The target was Speedy protein E5-like isoform X2, from Boreoeutheria.

Target sequence: MRGRKRRRSMDVKAAAQESSIPASSSTTSEAISELRSWKKRGQKRNIWTVNHVEGTKLRMNKRRRPSYRPEDQEAFYRLLEDPAIQSFLEADIFLKVSDKYLLSMVVEYFGRVGLPGHLYNRIHFFLALYIASDMEEDNPTSKRSIFQFLLGREHWPDLYKEFLKLKVEFFHAMGHRAWVTPELCEEIQAQNPHHWVWSRVRQCAP

Starting nanobody, numbered sequentially along the chain: EVQLVESGGGVVQPGGSLRLSCVASRIPIARVKNAWYRQTPGNQRDWLATISVNGRINYADSVKGRFTVSRDNAKNTVYLQMNSLRPEDTALYYCRDTLRDYWGQGTLVTVSS

The predicted pose of the binder on its target:
Amino acid sequence: MRGRKRRRSMDVKAAAQESSIPASSSTTSEAISELRSWKKRGQKRNIWTVNHVEGTKLRMNKRRRPSYRPEDQEAFYRLLEDPAIQSFLEADIFLKVSDKYLLSMVVEYFGRVGLPGHLYNRIHFFLALYIASDMEEDNPTSKRSIFQFLLGREHWPDLYKEFLKLKVEFFHAMGHRAWVTPELCEEIQAQNPHHWVWSRVRQCAP
Amino acid sequence: EVQLVESGGGVVQPGGSLRLSCVASRIPIARVKNAWYRQTPGNQRDWLATISVNGRINYADSVKGRFTVSRDNAKNTVYLQMNSLRPEDTALYYCRDTLRDYWGQGTLVTVSS
């Protein structure tokens, strides 16, 4: 079922260009500014952690199956309207890093982290998507396009290590639980079955 | 803090075989998405194979059919069995926890007559 992720070209050097996700200059500038602001302040922990009271609520929620809450879905749909995220989704024309299953995993990952829904922003979205892509793609080239798009051609060599550090922090906040069943993904899709995002079906390679 | 230690590298003639080991500490290997990479001087690290947390294994086309990954949860170890080795397989071989972004130190494989 998830085996379609194994397209398995070994052309490592050309794969990011072959995935065809060009950087958007205006949304890239906004994302760089946000990432640099977080990097300078050292507040990456504030992205995933909340007050002790909020942290207690997050621990309670992760005991449920599924972990996502209505506010996680609301945050996800709100973020789909973010200009950077829209541009990324449009740029992923072959749906290699943003098909409906990967995007369903983002919703569940928000629930596993358990922040108040209004605190999720575009950086959280791309960190979650990177983890989802890592779970479904063994060749590292496709998921590199996620941070290359977010950070842009000029800045990704300087900032990608910081992105990856934040990704590890996000993974820690998820309780190290990145696997999501296809059935849970389909349940998430079924909550809003007519939304355009759930028509993003990845085509199998011949 | 997870640690990965590779071993089993050495010198072997073309057509020979080697088995590399990657021993994990401080976390069960079954919870690690483990990947093997190799690197030649002056080049990027090339992905070879991955064993996912759920046990699914995938290989790069360049090594499919010659290399086999296996996992022994009791020994907390992932193996890379390399058969029909060629001079172009000469490289430093790395074990990686992809989700936590940890790399082992590498083990050198030299294929020469």
């Amino acid at each position: 079922m998830r085996g379609r992720k194994r397209r398995r070209s070994m052309d490592v050097k050309a794969a990011a260009q072959e995935s065809s996700i060009p950087a958007s200059s205006s949304t890239t500038s906004e994302a760089i500014s946000e990432l640099r602001s977080w990097k300078k302040r050292g507040q990456k922990r504030n992205i995933w952690t909340v007050n002790h009271v909020e942290g207690t609520k997050l621990r309670m929620n992760k005991r449920r199956r599924p972990s996502y809450r209505p506010e996680d879905q609301e945050a996800f749909y709100r973020l789909l309207e973010d200009p950077a995220i829209q541009s990324f989704l449009e740029a992923d024309i072959f749906l290699k890093v943003s098909d409906k299953y990967l995007l369903s995993m983002v919703v569940e990952y928000f629930g596993r982290v358990g922040l108040p829904g209004h605190l999720y922003n575009r950086i959280h979205f791309f960190l979650a998507l990177y983890i989802a892509s890592d779970m479904e793609e063994d060749n590292p080239t496709s998921k590199r396009s996620i941070f290359q798009f977010l950070l842009g051609r000029e800045h990704w060599p300087d900032l990608y290590k910081e992105f990856l550090k934040l990704k590890v922090e996000f993974f820690h906040a998820m309780g190290h639980r990145a696997w999501v069943t296809p059935e849970l993904c389909e349940e998430i899709q079924a909550q809003n079955p007519h939304h355009w995002v759930w028509s993003r079906v990845r085509q199998c390679a011949p | 803090e997870v640690q990965l230690v590779e071993s089993g590298g050495g010198v072997v003639q073309p057509g020979g075989s080697l088995r590399l080991s990657c021993v994990a500490s401080r976390i069960p290997i079954a919870r690690v998405k483990n990947a093997w990479y190799r690197q030649t001087p002056g080049n990027q690290r090339d992905w070879l194979a991955t064993i996912s947390v759920n046990g699914r294994i995938n290989y790069a086309d360049s090594v499919k059919g010659r290399f086999t990954v296996s996992r022994d949860n009791a020994k907390n170890t992932v193996y890379l069995q390399m058969n029909s080795l060629r001079p172009e397989d000469t490289a430093l071989y790395y074990c990686r926890d992809t989700l936590r972004d940890y790399w082992g130190q590498g083990t050198l494989v030299t294929v020469s007559s």

The structures and binding effects described here, however plausible, were computed and not measured.

## Mutant 1: L99->F

Replacing the nanobody's L99 with phenylalanine, in CDR3, lowered predicted affinity. Neither the starting design nor the mutant could be placed reliably on the target, so no contact explained the difference. The starting design remained the incumbent, the best design so far.

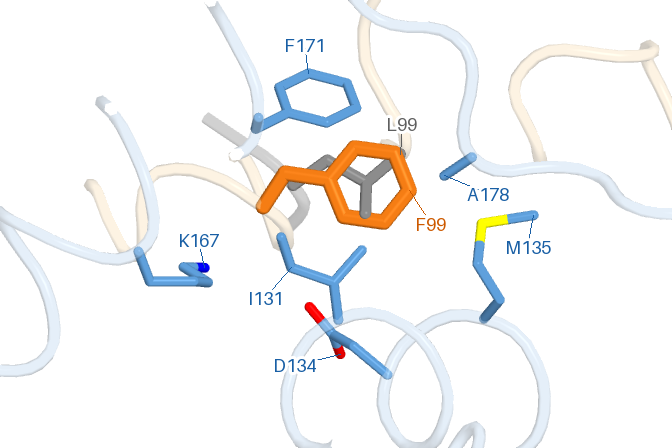
L99->F near target M135 and F171, with the old side chain gray, the new one orange and target residues blue. Dashes in these pictures mark polar contacts in a single prediction; the text follows the consensus of the predictions, so the two can differ.

## Mutant 2: R56->K

The CDR2 replacement R56->K was expected to hurt binding. Lysine kept the positive charge while giving up arginine's broad hydrogen-bonding group, but with the binding mode still uncertain, the loss could not be traced to a partner. R56 stayed.

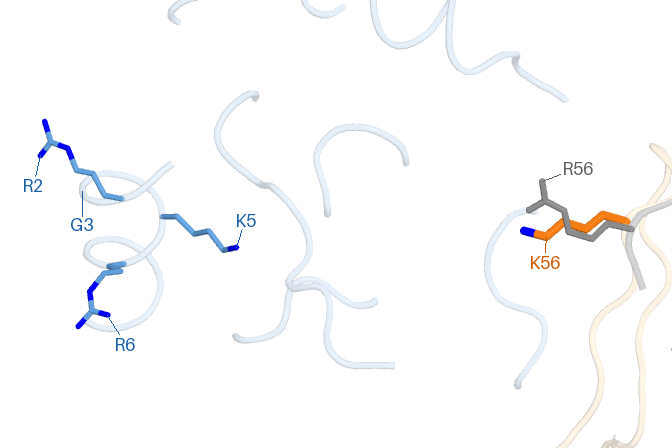
R56->K with target R2, G3, K5 and R6.

## Mutant 3: T98->R

With T98->R in CDR3, the nanobody was expected to be a weaker binder. A long, charged side chain took the place of a compact polar one, and again no dependable model of the complex emerged. Threonine was retained.

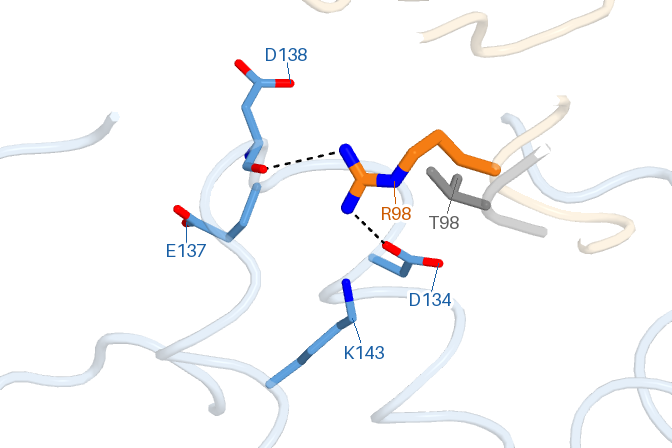
T98->R with target D134, E137, D138 and K143.

## Mutant 4: N58->I

Predicted affinity decreased with N58->I in CDR2. Isoleucine removed the amide's capacity for hydrogen bonding, but the docking remained too uncertain to show whether that mattered. The incumbent was unchanged.

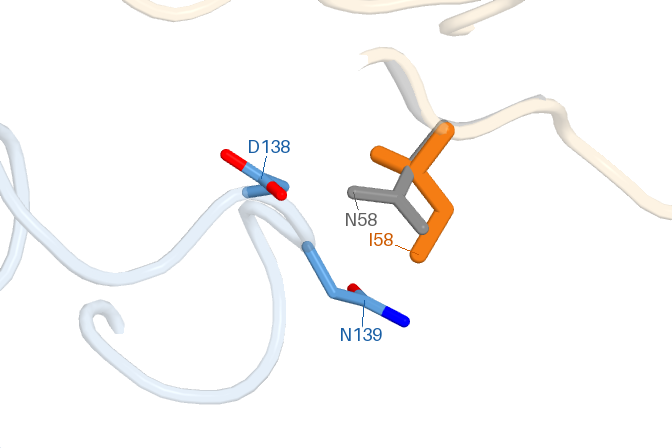
N58->I near target D138 and N139, with the old binder laid onto the new pose.

## Mutant 5: N58->S

The replacement N58->S was expected to enhance affinity greatly. The nanobody now settled into a well-defined position, with S58 lying against D138, in a loop of the target, and hydrogen bonding to it. A small hydroxyl side chain probably suited a close approach to this carboxylate better than the larger asparagine or the nonpolar isoleucine. This mutant became the incumbent.

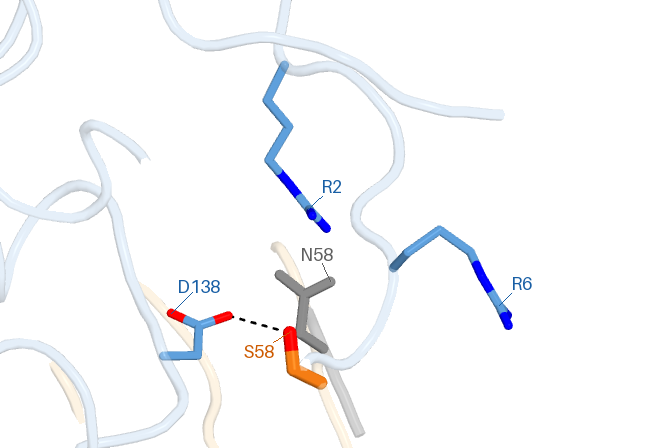
N58->S with target D138, R2 and R6.

## Mutant 6: S52->G

Predicted affinity was essentially unchanged by S52->G in CDR2. The incumbent's S52 also hydrogen bonded to target D138, whereas glycine made no lasting contact and the nanobody shifted. That bond therefore appeared dispensable, perhaps because S58 offered the same carboxylate another donor. With no clear gain, S52 was kept.

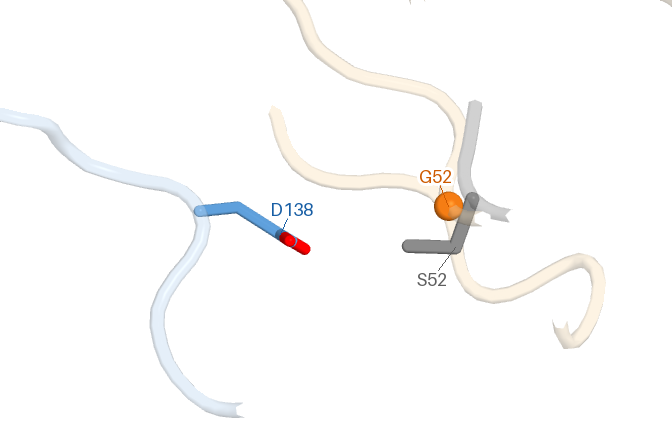
S52->G beside target D138.

## Mutant 7: T98->R

Made this time on the S58 incumbent, T98->R sharply decreased predicted affinity. Threonine had hydrogen bonded to target D134, while its backbone bonded to target K167. With arginine, the defined binding mode disappeared. A positive charge might seem a natural partner for D134, but the side chain was probably too long for the space. It was not adopted.

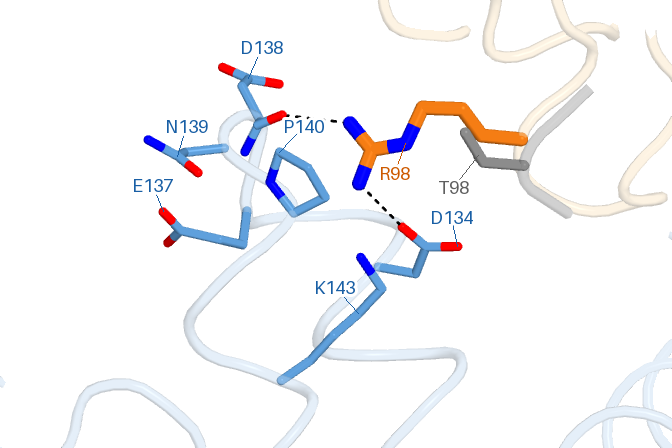
T98->R with target D134, the stretch E137 to P140, and K143.

## Mutant 8: T98->H

The T98->H mutant was expected to be a much weaker binder. Histidine can form hydrogen bonds, yet no reliable arrangement succeeded the one in which T98 engaged target D134 and K167. Taken with the arginine result, this suggested that the site had little room for a long side chain or a ring. T98 remained.

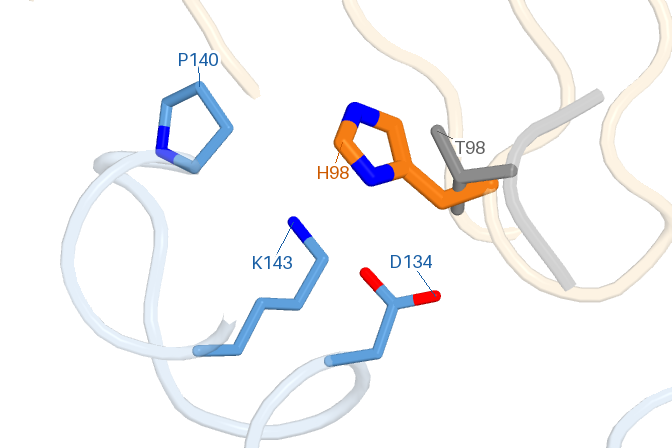
T98->H with target D134, P140 and K143.

## Mutant 9: S58->D

Predicted affinity was far lower after S58->D. Serine's hydrogen bond and close fit to target D138 gave way to a complex that could not be modelled with confidence. Aspartate is normally charged and unable to donate a hydrogen bond, and it probably repelled D138. The incumbent kept its serine.

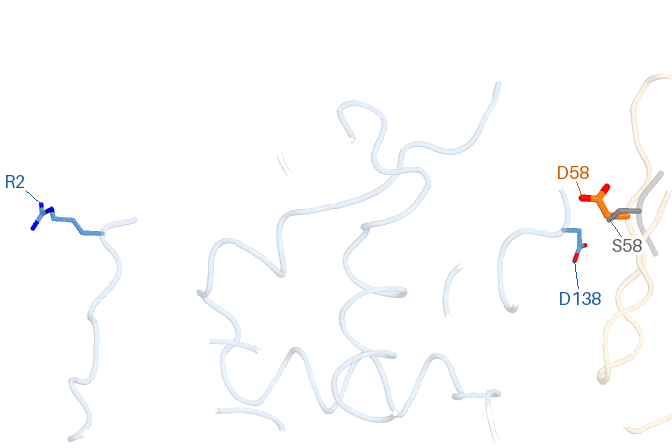
S58->D with target D138 and R2.

## Mutant 10: S52->D

The replacement S52->D was expected to hurt binding severely. The hydrogen bond to target D138 was lost, the nanobody moved, and aspartate found no steady partner. Since glycine had given up the same bond at no evident cost, the likelier cause was the new negative charge near D138. The replacement was discarded.

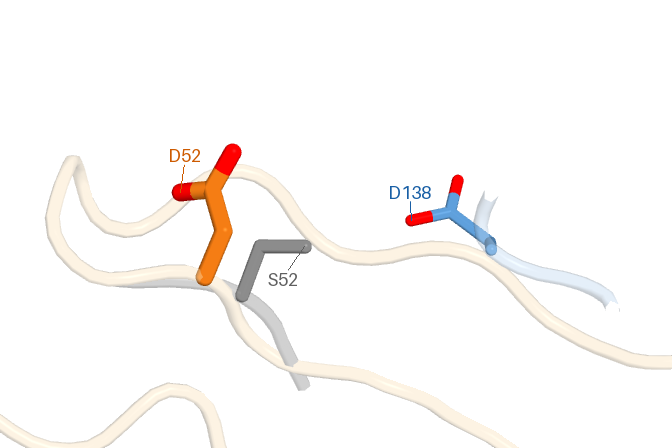
S52->D beside target D138.

## Mutant 11: D101->G

In CDR3, D101->G caused a large decrease in predicted affinity. Aspartate had only grazed target L164, K167 and V168, yet the glycine mutant had no well-defined position on the target. Such light contacts hardly explained the loss. Glycine may have loosened the loop or removed a longer-range attraction to K167. D101 was retained.

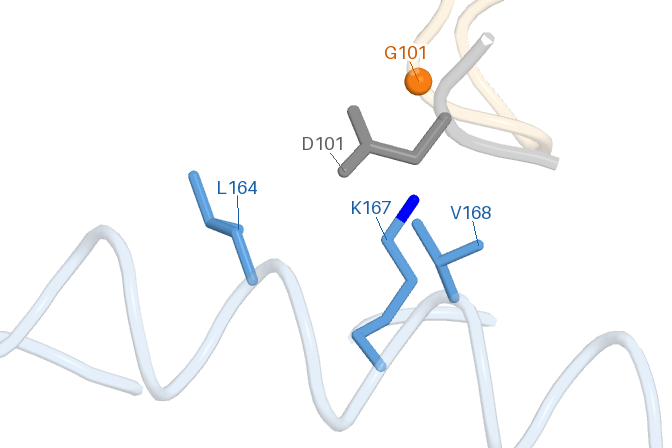
D101->G with target L164, K167 and V168.

## Mutant 12: L99->F

On the S58 incumbent, L99->F was expected to reduce affinity substantially. Leucine had rested against target D134, M135 and F171, with a backbone hydrogen bond to K167. Phenylalanine preserved these contacts and also reached target A178, while the nanobody shifted and its R56 gained a hydrogen bond to the backbone of target E136.

The contacts alone did not account for the outcome. The rigid ring may have been accommodated only at the cost of a poorer overall fit. Leucine stayed.

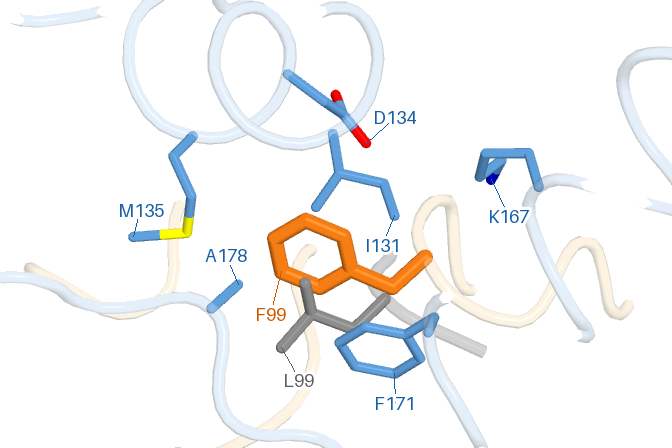
L99->F with target I131, D134, M135, K167, F171 and A178.

## Mutant 13: D101->E

Predicted affinity increased with D101->E. Where aspartate had only brushed the target, glutamate formed a salt bridge with K167 and lay against K167 and V168, with some movement of the nanobody. The extra methylene probably brought the carboxylate within reach of the lysine while adding nonpolar contact. This mutant, carrying S58 and E101, became the incumbent.

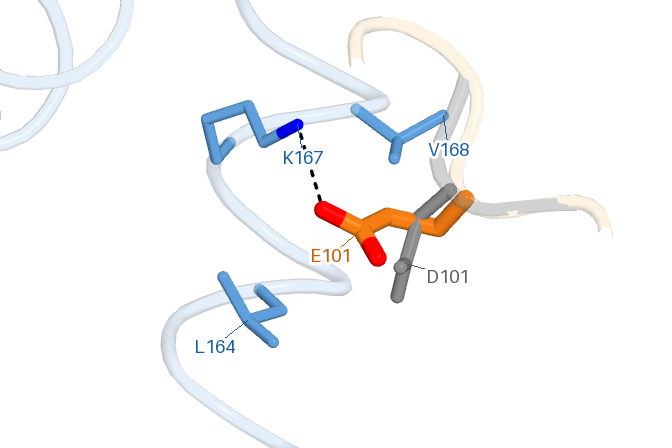
D101->E with target L164, K167 and V168.

## Mutant 14: R100->F

The CDR3 mutant R100->F was expected to be a weaker binder. Arginine had lain against target F171, and phenylalanine extended that contact to H172 and H176. However, the nanobody shifted, and its R96 came close to the similarly charged K143 of the target. That repulsion, or the loss of arginine's own charge, may have outweighed the wider packing. R100 was kept.

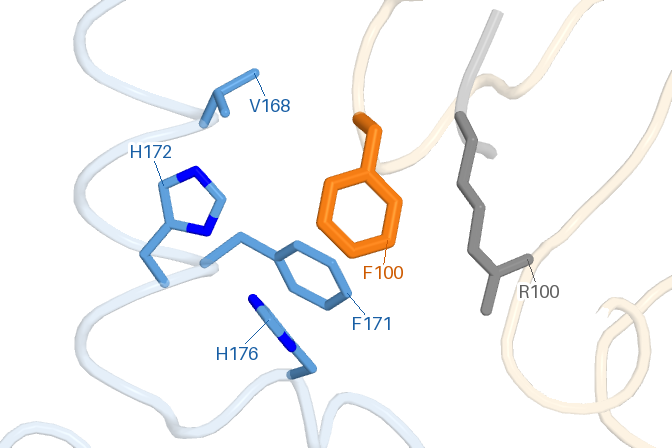
R100->F with target V168, F171, H172 and H176.

## Mutant 15: T98->I

Predicted affinity was much higher with T98->I. Isoleucine gave up threonine's hydrogen bond to target D134 and packed against that residue instead, preserving the backbone bond to target K167. Elsewhere, the nanobody's K33 gained a hydrogen bond to the backbone of target M135, although its E101 now lay near the negative charge of D134.

Isoleucine branches at the beta carbon, as threonine does and arginine and histidine do not. Shape thus seemed to matter more here than a polar partner for D134. The mutant became the incumbent, with S58 and E101 carried forward.

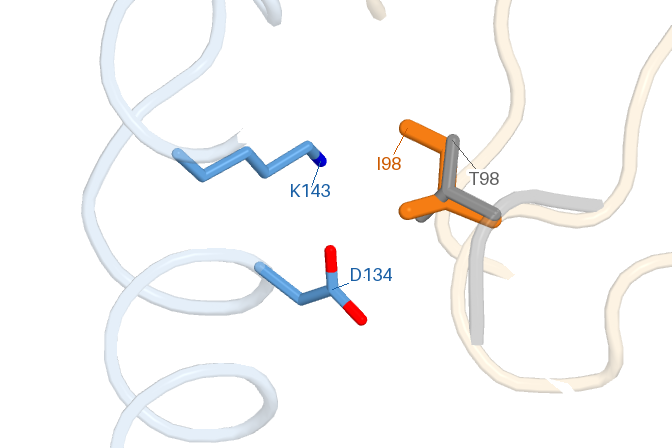
T98->I with target D134 and K143.

## Mutant 16: R100->L

The replacement R100->L was expected to reduce affinity. Leucine still touched target F171, but the nanobody was repositioned. In CDR1, I27 and R31 gained contact with target H176, and R31 hydrogen bonded to the backbone of target G175. Meanwhile, framework residue W47 left target N139 and P140, and T50 in CDR2 lost its bond to the backbone of target D138.

The new contacts apparently did not compensate for the looser hold on the target loop. Both nonpolar replacements had displaced the nanobody, suggesting that arginine helped set its orientation. R100 remained.

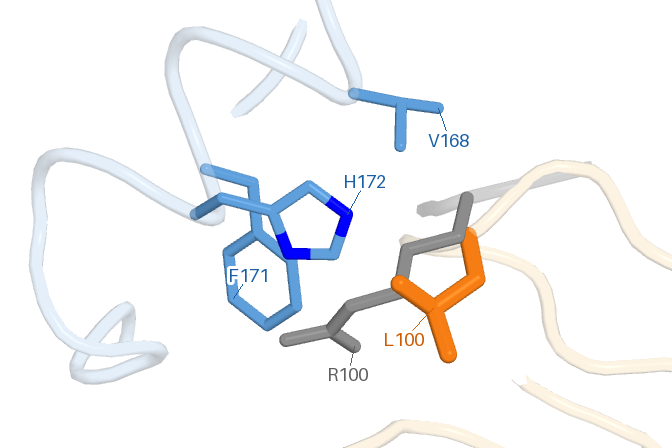
R100->L near target V168, F171 and H172, with the old binder laid onto the new pose.

## Mutant 17: S52->V

With S52->V, predicted affinity was lower. Serine's hydrogen bond to target D138 was reduced to a glancing contact. Because glycine had been tolerated, the penalty more plausibly came from placing a branched, nonpolar group beside a carboxylate that needed water or polar partners. Serine was retained.

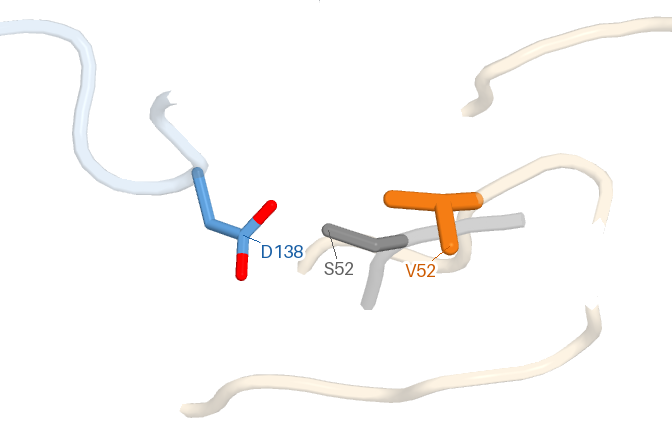
S52->V beside target D138.

## Mutant 18: P28->K

The CDR1 replacement P28->K was expected to leave affinity about the same. Neither proline nor lysine made a persistent contact with the target, consistent with a position outside the interface. The incumbent stood.

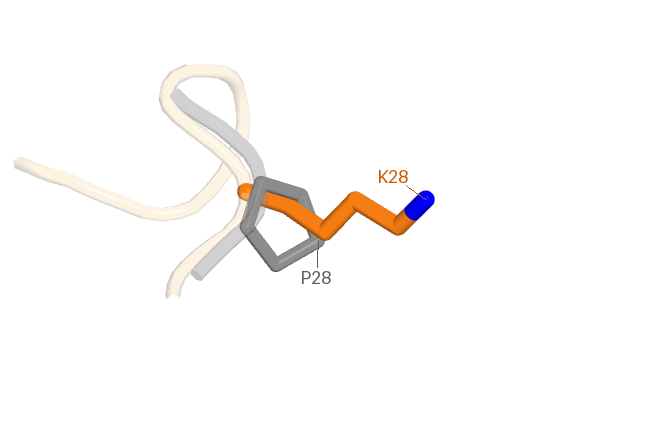
P28->K with the old binder laid onto the new pose and no target residue close enough to be drawn.

## What the predictions favored

The best design combined N58->S, T98->I and D101->E. It had a confidently modelled interface and was expected to be a far stronger binder than the starting nanobody.

Final sequence: EVQLVESGGGVVQPGGSLRLSCVASRIPIARVKNAWYRQTPGNQRDWLATISVNGRISYADSVKGRFTVSRDNAKNTVYLQMNSLRPEDTALYYCRDILREYWGQGTLVTVSS

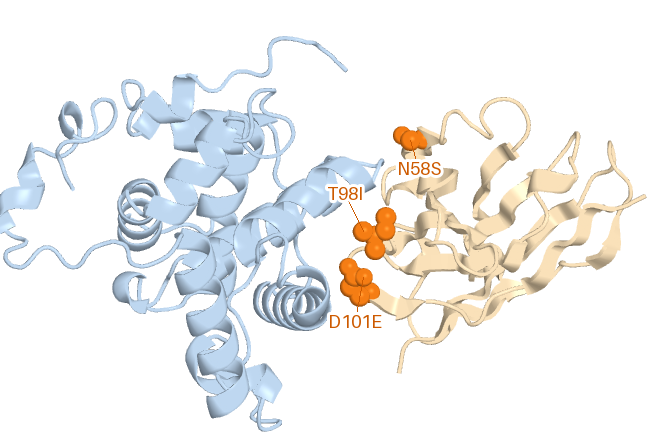
The whole final complex, with the target pale blue, the binder pale orange and the side chains that differ from the start as orange spheres.

The predictions favored a binder that held two neighboring parts of the target. One was the loop around D138. The nanobody's K33 and R56 formed salt bridges with this residue, S52 and S58 hydrogen bonded to it, T50 bonded to its backbone, and W47 covered D138 through P140. K33 also bonded to the target backbone at D134, M135 and E137. Position 58 did best with a small hydrogen-bond donor, and position 52 accepted serine or glycine. K33, W47 and T50 were never varied, so their importance rested on modelled contacts alone.

The other was the helical surface formed by target D134, M135, L164, K167, V168 and F171. Here CDR3 did best with a beta-branched, nonpolar isoleucine at 98, leucine at 99, arginine at 100 against F171, and an acid at 101 long enough to pair with K167. The backbone at 98 and 99 also hydrogen bonded to that lysine.

The predictions argued against acidic or branched nonpolar side chains at 52 and 58, arginine or histidine at 98, phenylalanine at 99, nonpolar replacements at 100 and glycine at 101. Reaching more target residues did not by itself raise predicted affinity. The predictions favored side chains that fitted CDR3 to the helices while preserving the hold on the D138 loop.